# Nanobody mutations against the addiction module toxin RelE

The target was the addiction module toxin RelE from Cytophagia.

Target sequence: MNFNVRATLGFKRQLKKIVKKHPDMKGQIDKLIDVLTIEPSMGTPLGKDCFKIRLAIPSKNKGKSGGARVITHVKVLGEVVFLLSIYDKSEQDSVTDATLDTWIEDLSE

Starting nanobody, numbered sequentially like the target: DVQLQASGGGSVQAGGSLRLSCVASQNVSSFKSMGWYRQVPGSQRERVALIANGLAFYAGSVEGRFTISRDNAKNSIYLQMNNLKPEDSAVYYCRARDSRIYWGQGTQVTVSS

The predicted pose of the binder on its target:
Amino acid sequence: MNFNVRATLGFKRQLKKIVKKHPDMKGQIDKLIDVLTIEPSMGTPLGKDCFKIRLAIPSKNKGKSGGARVITHVKVLGEVVFLLSIYDKSEQDSVTDATLDTWIEDLSE
Amino acid sequence: DVQLQASGGGSVQAGGSLRLSCVASQNVSSFKSMGWYRQVPGSQRERVALIANGLAFYAGSVEGRFTISRDNAKNSIYLQMNNLKPEDSAVYYCRARDSRIYWGQGTQVTVSS
């Protein structure tokens, strides 16, 4: 069973900012998308069918505090994974439930 | 008929290391993902580490301590487990996936305090 992976406009804007600083993140995200088609529930559960995935930023030293985080939302019945957000862990802490709710509501538009 | 054989479990003191091995009956590069899962009696089997499409993923509880790797020449994946803790005690299972999911038999890891 293969899932479709769709990026939100917010995710795309955040990715553009990260790729500008770390161009090798484009390839990392491309690889992650392929993985998510077969492993849609990757990462740490956040509730609300959302997950947090940790990715290395190859141009940084093995980032304990410096890796990227990708936030996803999985609709199993629709066989789709939404890429909601990507951020550099060194610049942003975790995501609140209220923020998740807002992102999920925006998907239904 | 995909067969996965896991080995390398055992008993070790806290702070110690073990290396798990999983040998597949076909080329490990033919799978879309391979990984290690673990289960404590009375709990669900949980993902510990996964290797897919050149990326490695880890559960938060083992990140920095465990390393998954693949050796295509030996049709194997490995889990190097360092700085082991009592909470790492479990039965460890190798999993491979293409269009189907394949499981190996478990190998017991026991970490004494």

All structures and outcomes were computed, and none was confirmed by experiment.

## L50P, F57L and R95K

The variant with L50P, F57L and R95K underperformed the starting sequence greatly in silico and could not be placed reliably on the target. In CDR2, L50 had packed against target E39 and M42, and F57 against target L32, V35, M42 and I53. In CDR3, R95 had formed a salt bridge with target E39. Lysine kept that charge, but proline may have distorted the backbone.

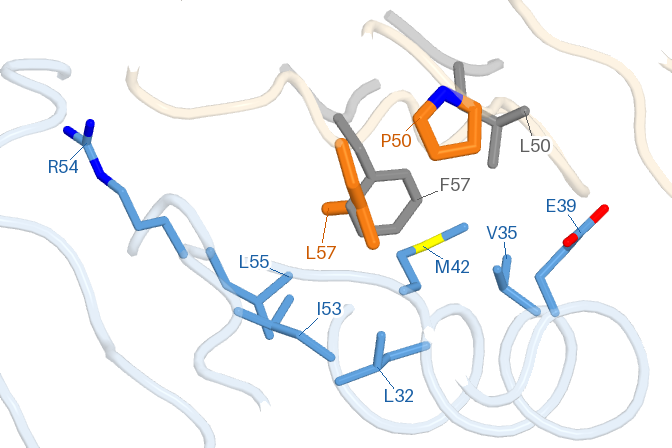
F57L and L50P near target V35, E39, M42 and I53, with old side chains gray, new ones orange and target residues blue. Each close-up shows one of several predicted models, with close polar atoms joined by dashes; the discussion ignores those that don't recur across predictions.

## S33L and N53A

Together, S33L and N53A made the modelled interaction much weaker, leaving the binding mode uncertain. S33 in CDR1 had hydrogen-bonded to target E39, and N53 in CDR2 to target D34 and the backbone of target K31. Neither replacement side chain could form such bonds.

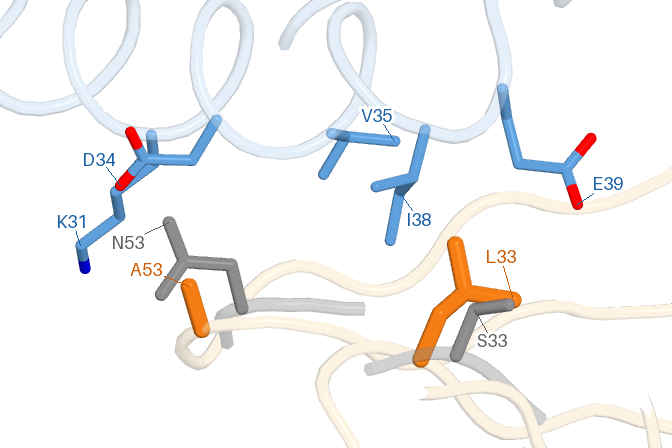
S33L and N53A near target K31, D34 and E39.

## N53E and R97I

N53E with R97I was predicted to destabilize the complex severely, and no dependable structure emerged. R97 in CDR3 had formed a salt bridge with target E39 and a hydrogen bond to the backbone of target I38, both impossible for an isoleucine side chain. Glutamate may also have been repelled by target D34.

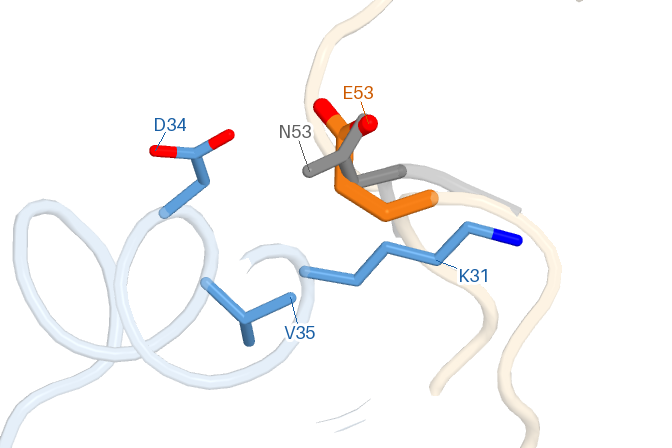
N53E near target K31, D34 and V35.

## M34V and D98T

M34V in CDR1 and D98T in CDR3 left the modelled interaction essentially unchanged. Neither position touched the target consistently before or after, although binder R97 gained packing against target I38. The mutations were not kept.

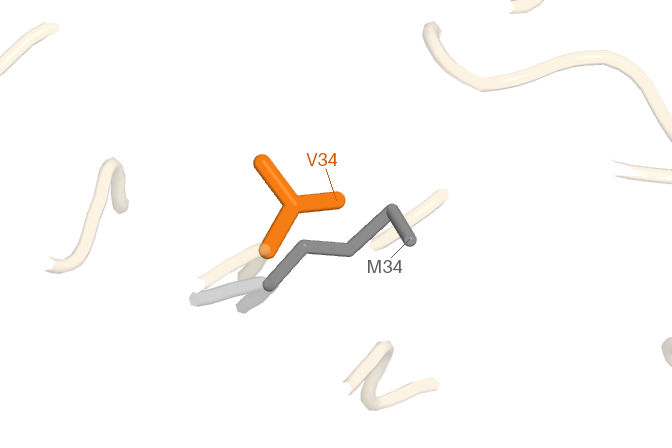
M34V, with no target residue close enough to be drawn.

## K32L and S33Y

The CDR1 pair K32L and S33Y substantially weakened the modelled interaction, and the nanobody's position became uncertain. Binder K32 had rested against target I38, a contact that leucine might have preserved. Tyrosine may have been too large for the space serine occupied beside target E39.

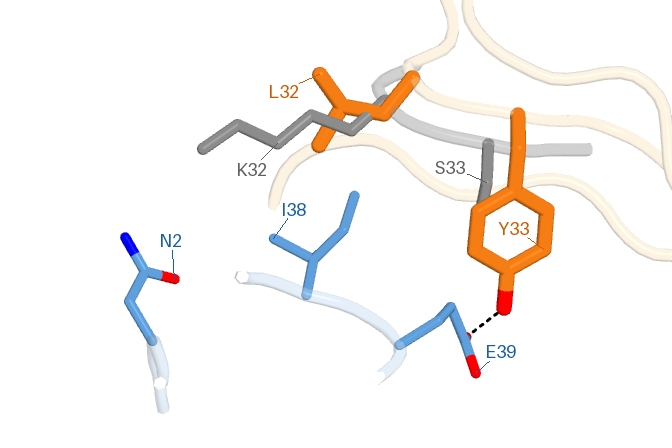
S33Y and K32L near target I38 and E39.

## L50V, L55Y and F57Y

Combining L50V, L55Y and F57Y in CDR2 gave a variant that underperformed by a wide margin in silico, with no credible bound arrangement. Binder L55 had packed against target K31, L32 and L55. The tyrosines added bulk and hydroxyl groups over a largely nonpolar patch, possibly disturbing the fit.

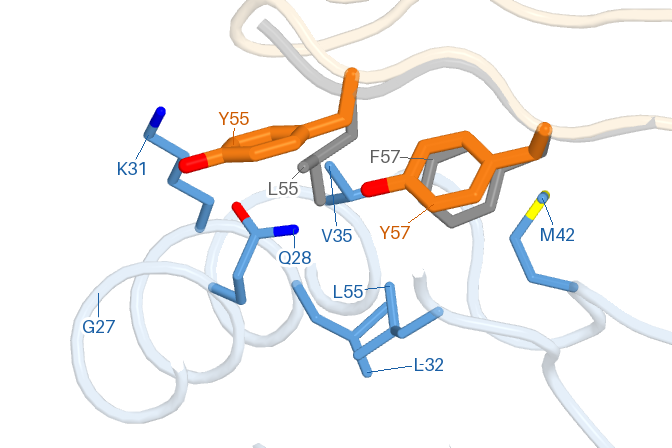
F57Y and L55Y, overlaid on the parent pose, near target K31, L32, V35 and M42.

## K32R, L55V and R95V

K32R, L55V and R95V were predicted to destabilize the complex greatly, leaving its geometry unresolved. Arginine preserved the charge at binder position 32, but the valines shortened the side chain facing target L32 and removed a positive partner of target E39. Either loss could have mattered.

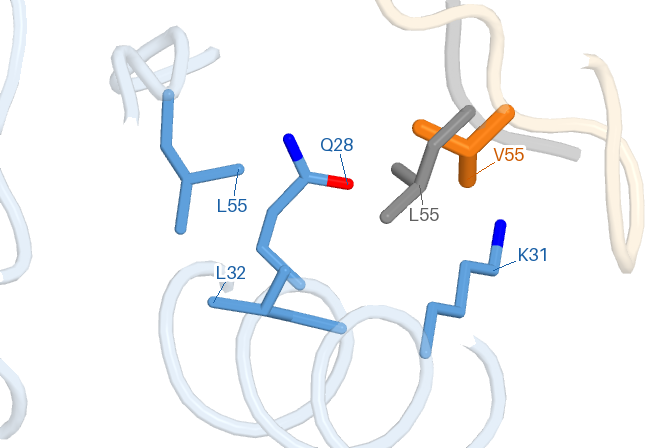
L55V near target Q28, K31, L32 and L55.

## K32P and S33D

With K32P and S33D, the modelled interaction became far weaker and lacked a trustworthy structure. Aspartate replaced a hydrogen-bond donor to target E39 with a like charge, which probably caused repulsion. Proline may also have strained CDR1 beside target I38.

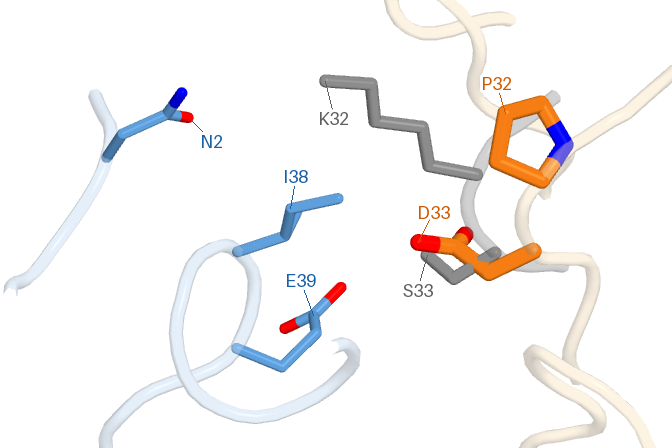
S33D and K32P near target I38 and E39.

## L50T and L55A

The L50T and L55A variant underperformed heavily in silico and could not be positioned with confidence. Both mutations reduced nonpolar surface, plausibly leaving target M42 and L32 less well covered.

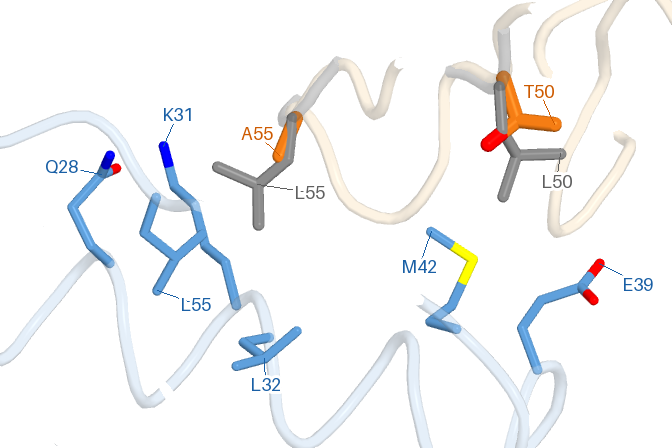
L55A and L50T, overlaid on the parent pose, near target L32, E39, M42 and L55.

## L55M and F57V

L55M with F57V made the modelled interaction much weaker, and the bound orientation was unclear. Both side chains stayed hydrophobic, so shape may have been the problem: methionine is more flexible than leucine, and valine may have been too short to reach target M42 and I53.

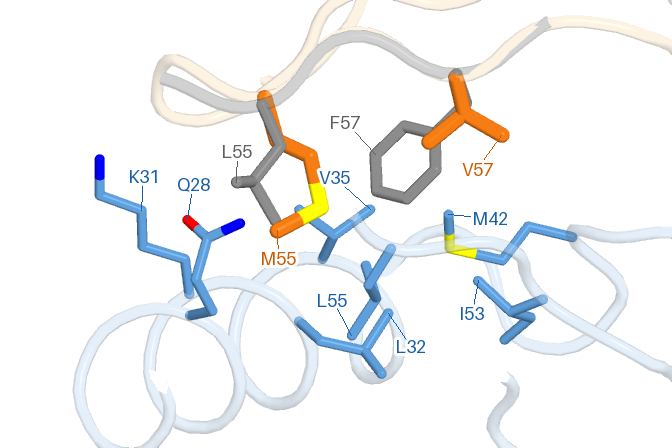
L55M and F57V near target L32, V35, M42 and I53.

## K32R and L55R

A large destabilization was predicted for K32R with L55R, without a reliable model of the complex. The first mutation was conservative. The second put a positive charge where leucine had packed against target K31, L32 and L55, a likely mismatch for these cationic and nonpolar neighbours.

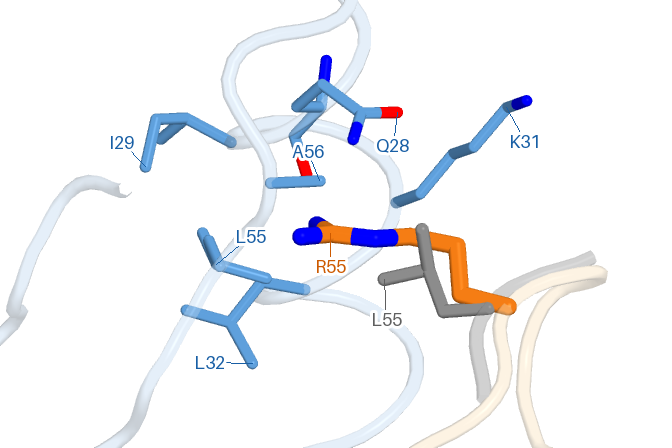
L55R, overlaid on the parent pose, near target K31, L32 and L55.

## S33G and F57L

The variant carrying S33G and F57L underperformed the parent sequence in silico. Glycine lost the hydrogen bond to target E39, while L57 kept contact with target M42 but not with L32, V35 or I53. Binder L50 also stopped packing against target E39. Polar and nonpolar losses may both have contributed.

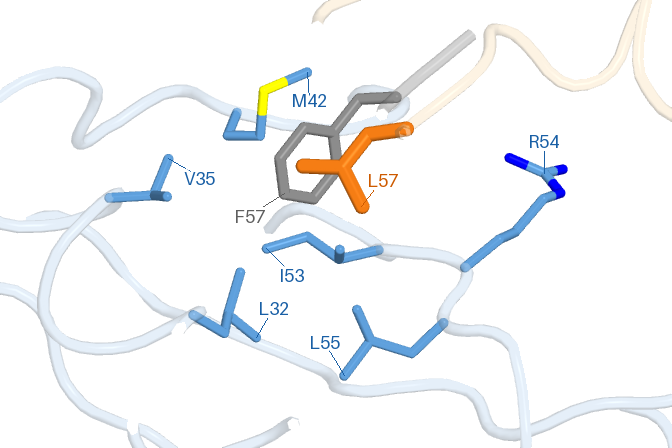
F57L near target L32, V35, M42 and I53.

## K32H, L50F and L55T

K32H, L50F and L55T weakened the modelled interaction sharply and yielded no convincing placement. New rings might have crowded target I38 and M42, while threonine offered target L32 less nonpolar surface than leucine had. The effects could not be separated.

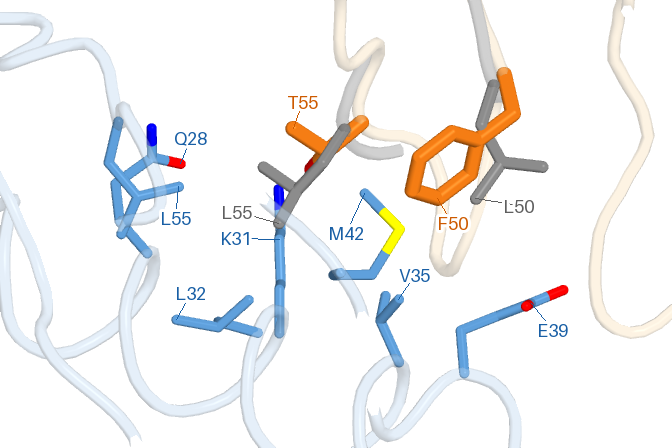
L50F and L55T, overlaid on the parent pose, near target L32, E39 and M42.

## F57Y and R95Y

F57Y with R95Y was predicted to destabilize the complex. Y57 still packed against target L32, M42 and I53 but lost V35. Y95 touched and hydrogen-bonded to target E39, although this neutral interaction may not have compensated for the lost salt bridge.

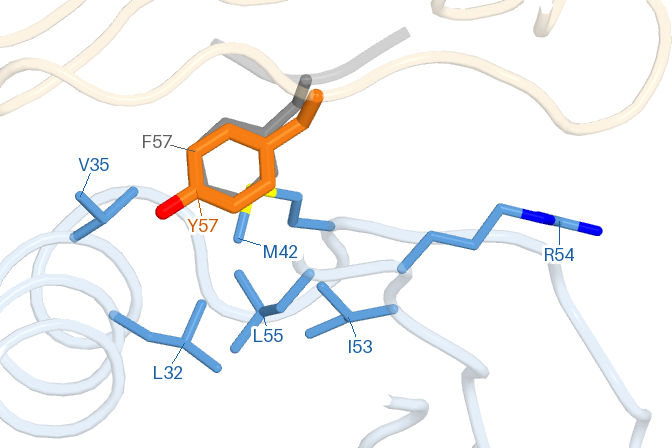
F57Y near target L32, V35, M42 and I53.

## S33T and R97Y

Pairing S33T with R97Y left the modelled interaction far weaker. Y97 made no persistent target contact, forfeiting arginine's bonds to target E39 and the I38 backbone. T33 only grazed those residues, where serine had hydrogen-bonded to E39. The parent was still the starting sequence.

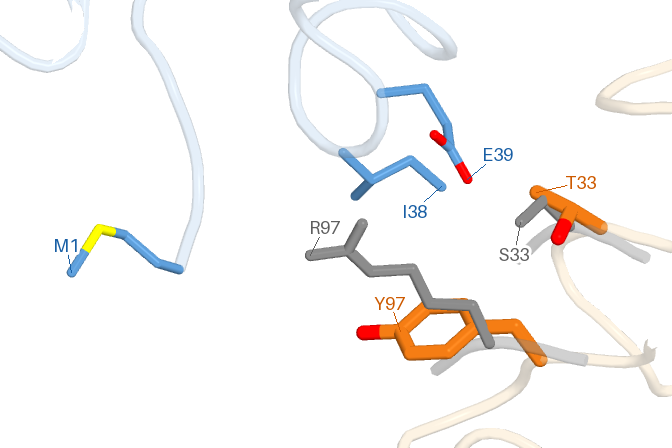
S33T and R97Y near target I38 and E39.

## S33T and L50V

The S33T and L50V variant outperformed the parent sequence in silico. T33 kept the hydrogen bond to target E39 and also packed against it, presumably through its extra methyl group. V50 retained target M42 but no longer touched E39.

Each mutation had appeared in a much poorer variant, suggesting that the accompanying changes, such as R97Y, had caused those losses. Neither was tested alone, and both were carried into the new parent sequence.

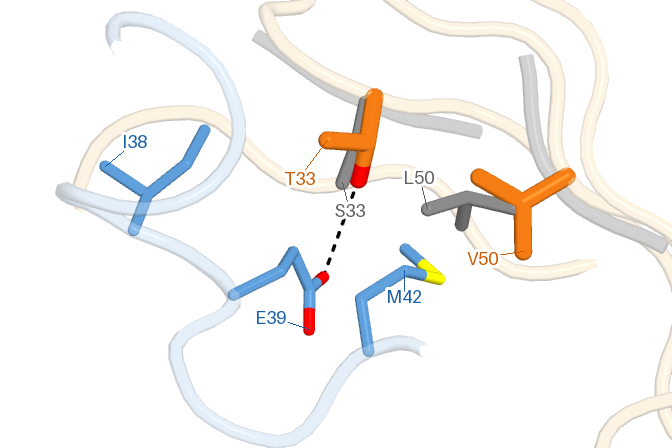
S33T and L50V near target I38, E39 and M42.

## K32Y and F57W

Added to this parent, K32Y and F57W were predicted to destabilize the complex markedly, and the binding mode became uncertain. The larger aromatic groups may not have fitted against target I38 or in the patch formed by target L32, V35, M42 and I53. Both mutations were discarded.

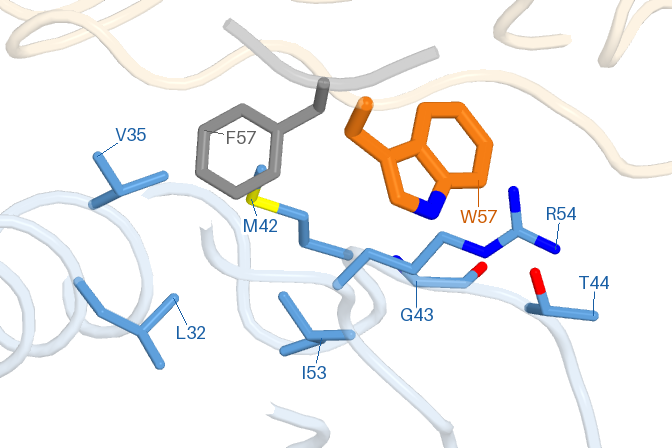
F57W near target L32, V35, M42 and I53.

## K32M, F57I and S99T

K32M, F57I and S99T together made the modelled interaction stronger than that of the parent sequence, and all were kept. M32 packed against target V35 as well as I38, consistent with a flexible, uncharged chain suiting this helix surface. I57 retained target M42 and I53 and exchanged L32 and V35 for target L55, so an aromatic ring was not required. Position 99 in CDR3 had no stable target contact before or after.

Elsewhere, binder L55 gained packing against target Q28. In the framework, R47 gained a hydrogen bond to the backbone of target G43, and E63 a salt bridge with target R69. The improvement could not be assigned to one mutation.

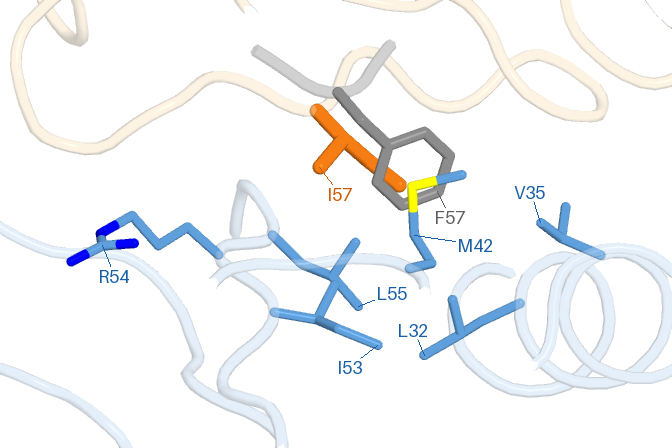
F57I near target M42, I53 and L55.

## Final sequence and interface preferences

The best design carried K32M, S33T, L50V, F57I and S99T. It outperformed the starting sequence in silico, and its interface was predicted with confidence.

Final sequence: DVQLQASGGGSVQAGGSLRLSCVASQNVSSFMTMGWYRQVPGSQRERVAVIANGLAIYAGSVEGRFTISRDNAKNSIYLQMNNLKPEDSAVYYCRARDTRIYWGQGTQVTVSS

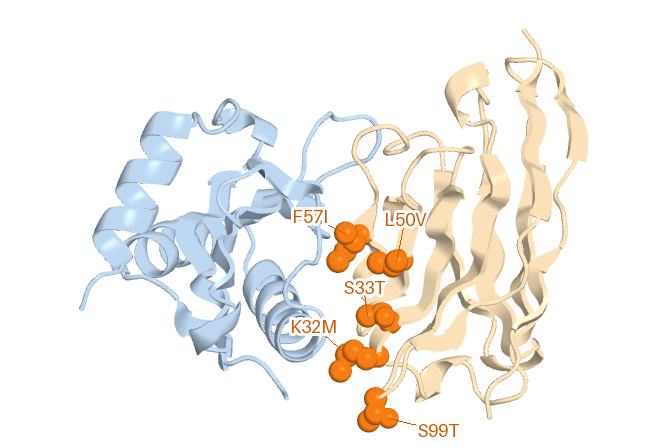
The final complex, with the target pale blue, the binder pale orange and the mutated side chains as orange spheres.

The predictions favored surrounding target E39 with positive charges and hydrogen-bond donors: arginines at binder positions 95 and 97, and a small hydroxyl-bearing residue at 33, threonine in the best design. Binder N53 added a hydrogen bond to the backbone of target K31, while framework residues R47 and E63 engaged target G43 and R69.

For the nonpolar surface, the predictions favored medium-sized hydrophobic side chains. Binder M32 covered target V35 and I38, with A52 also touching V35. Binder V50 met target M42, binder L55 lay against target Q28, K31 and L32, and binder I57 reached target M42, I53 and L55. Shape appeared to matter, since variants with leucine or valine at 57 underperformed, albeit with other mutations present.

Because mutations were always combined, the cautions are inferences. The predictions argued against replacing binder N53, L55, R95 or R97, placing acidic residues near target E39 or D34, and putting proline at binder positions 32 or 50. They also disfavored bulky residues at 33, rings at 32 or 50, and tyrosine or tryptophan at 57.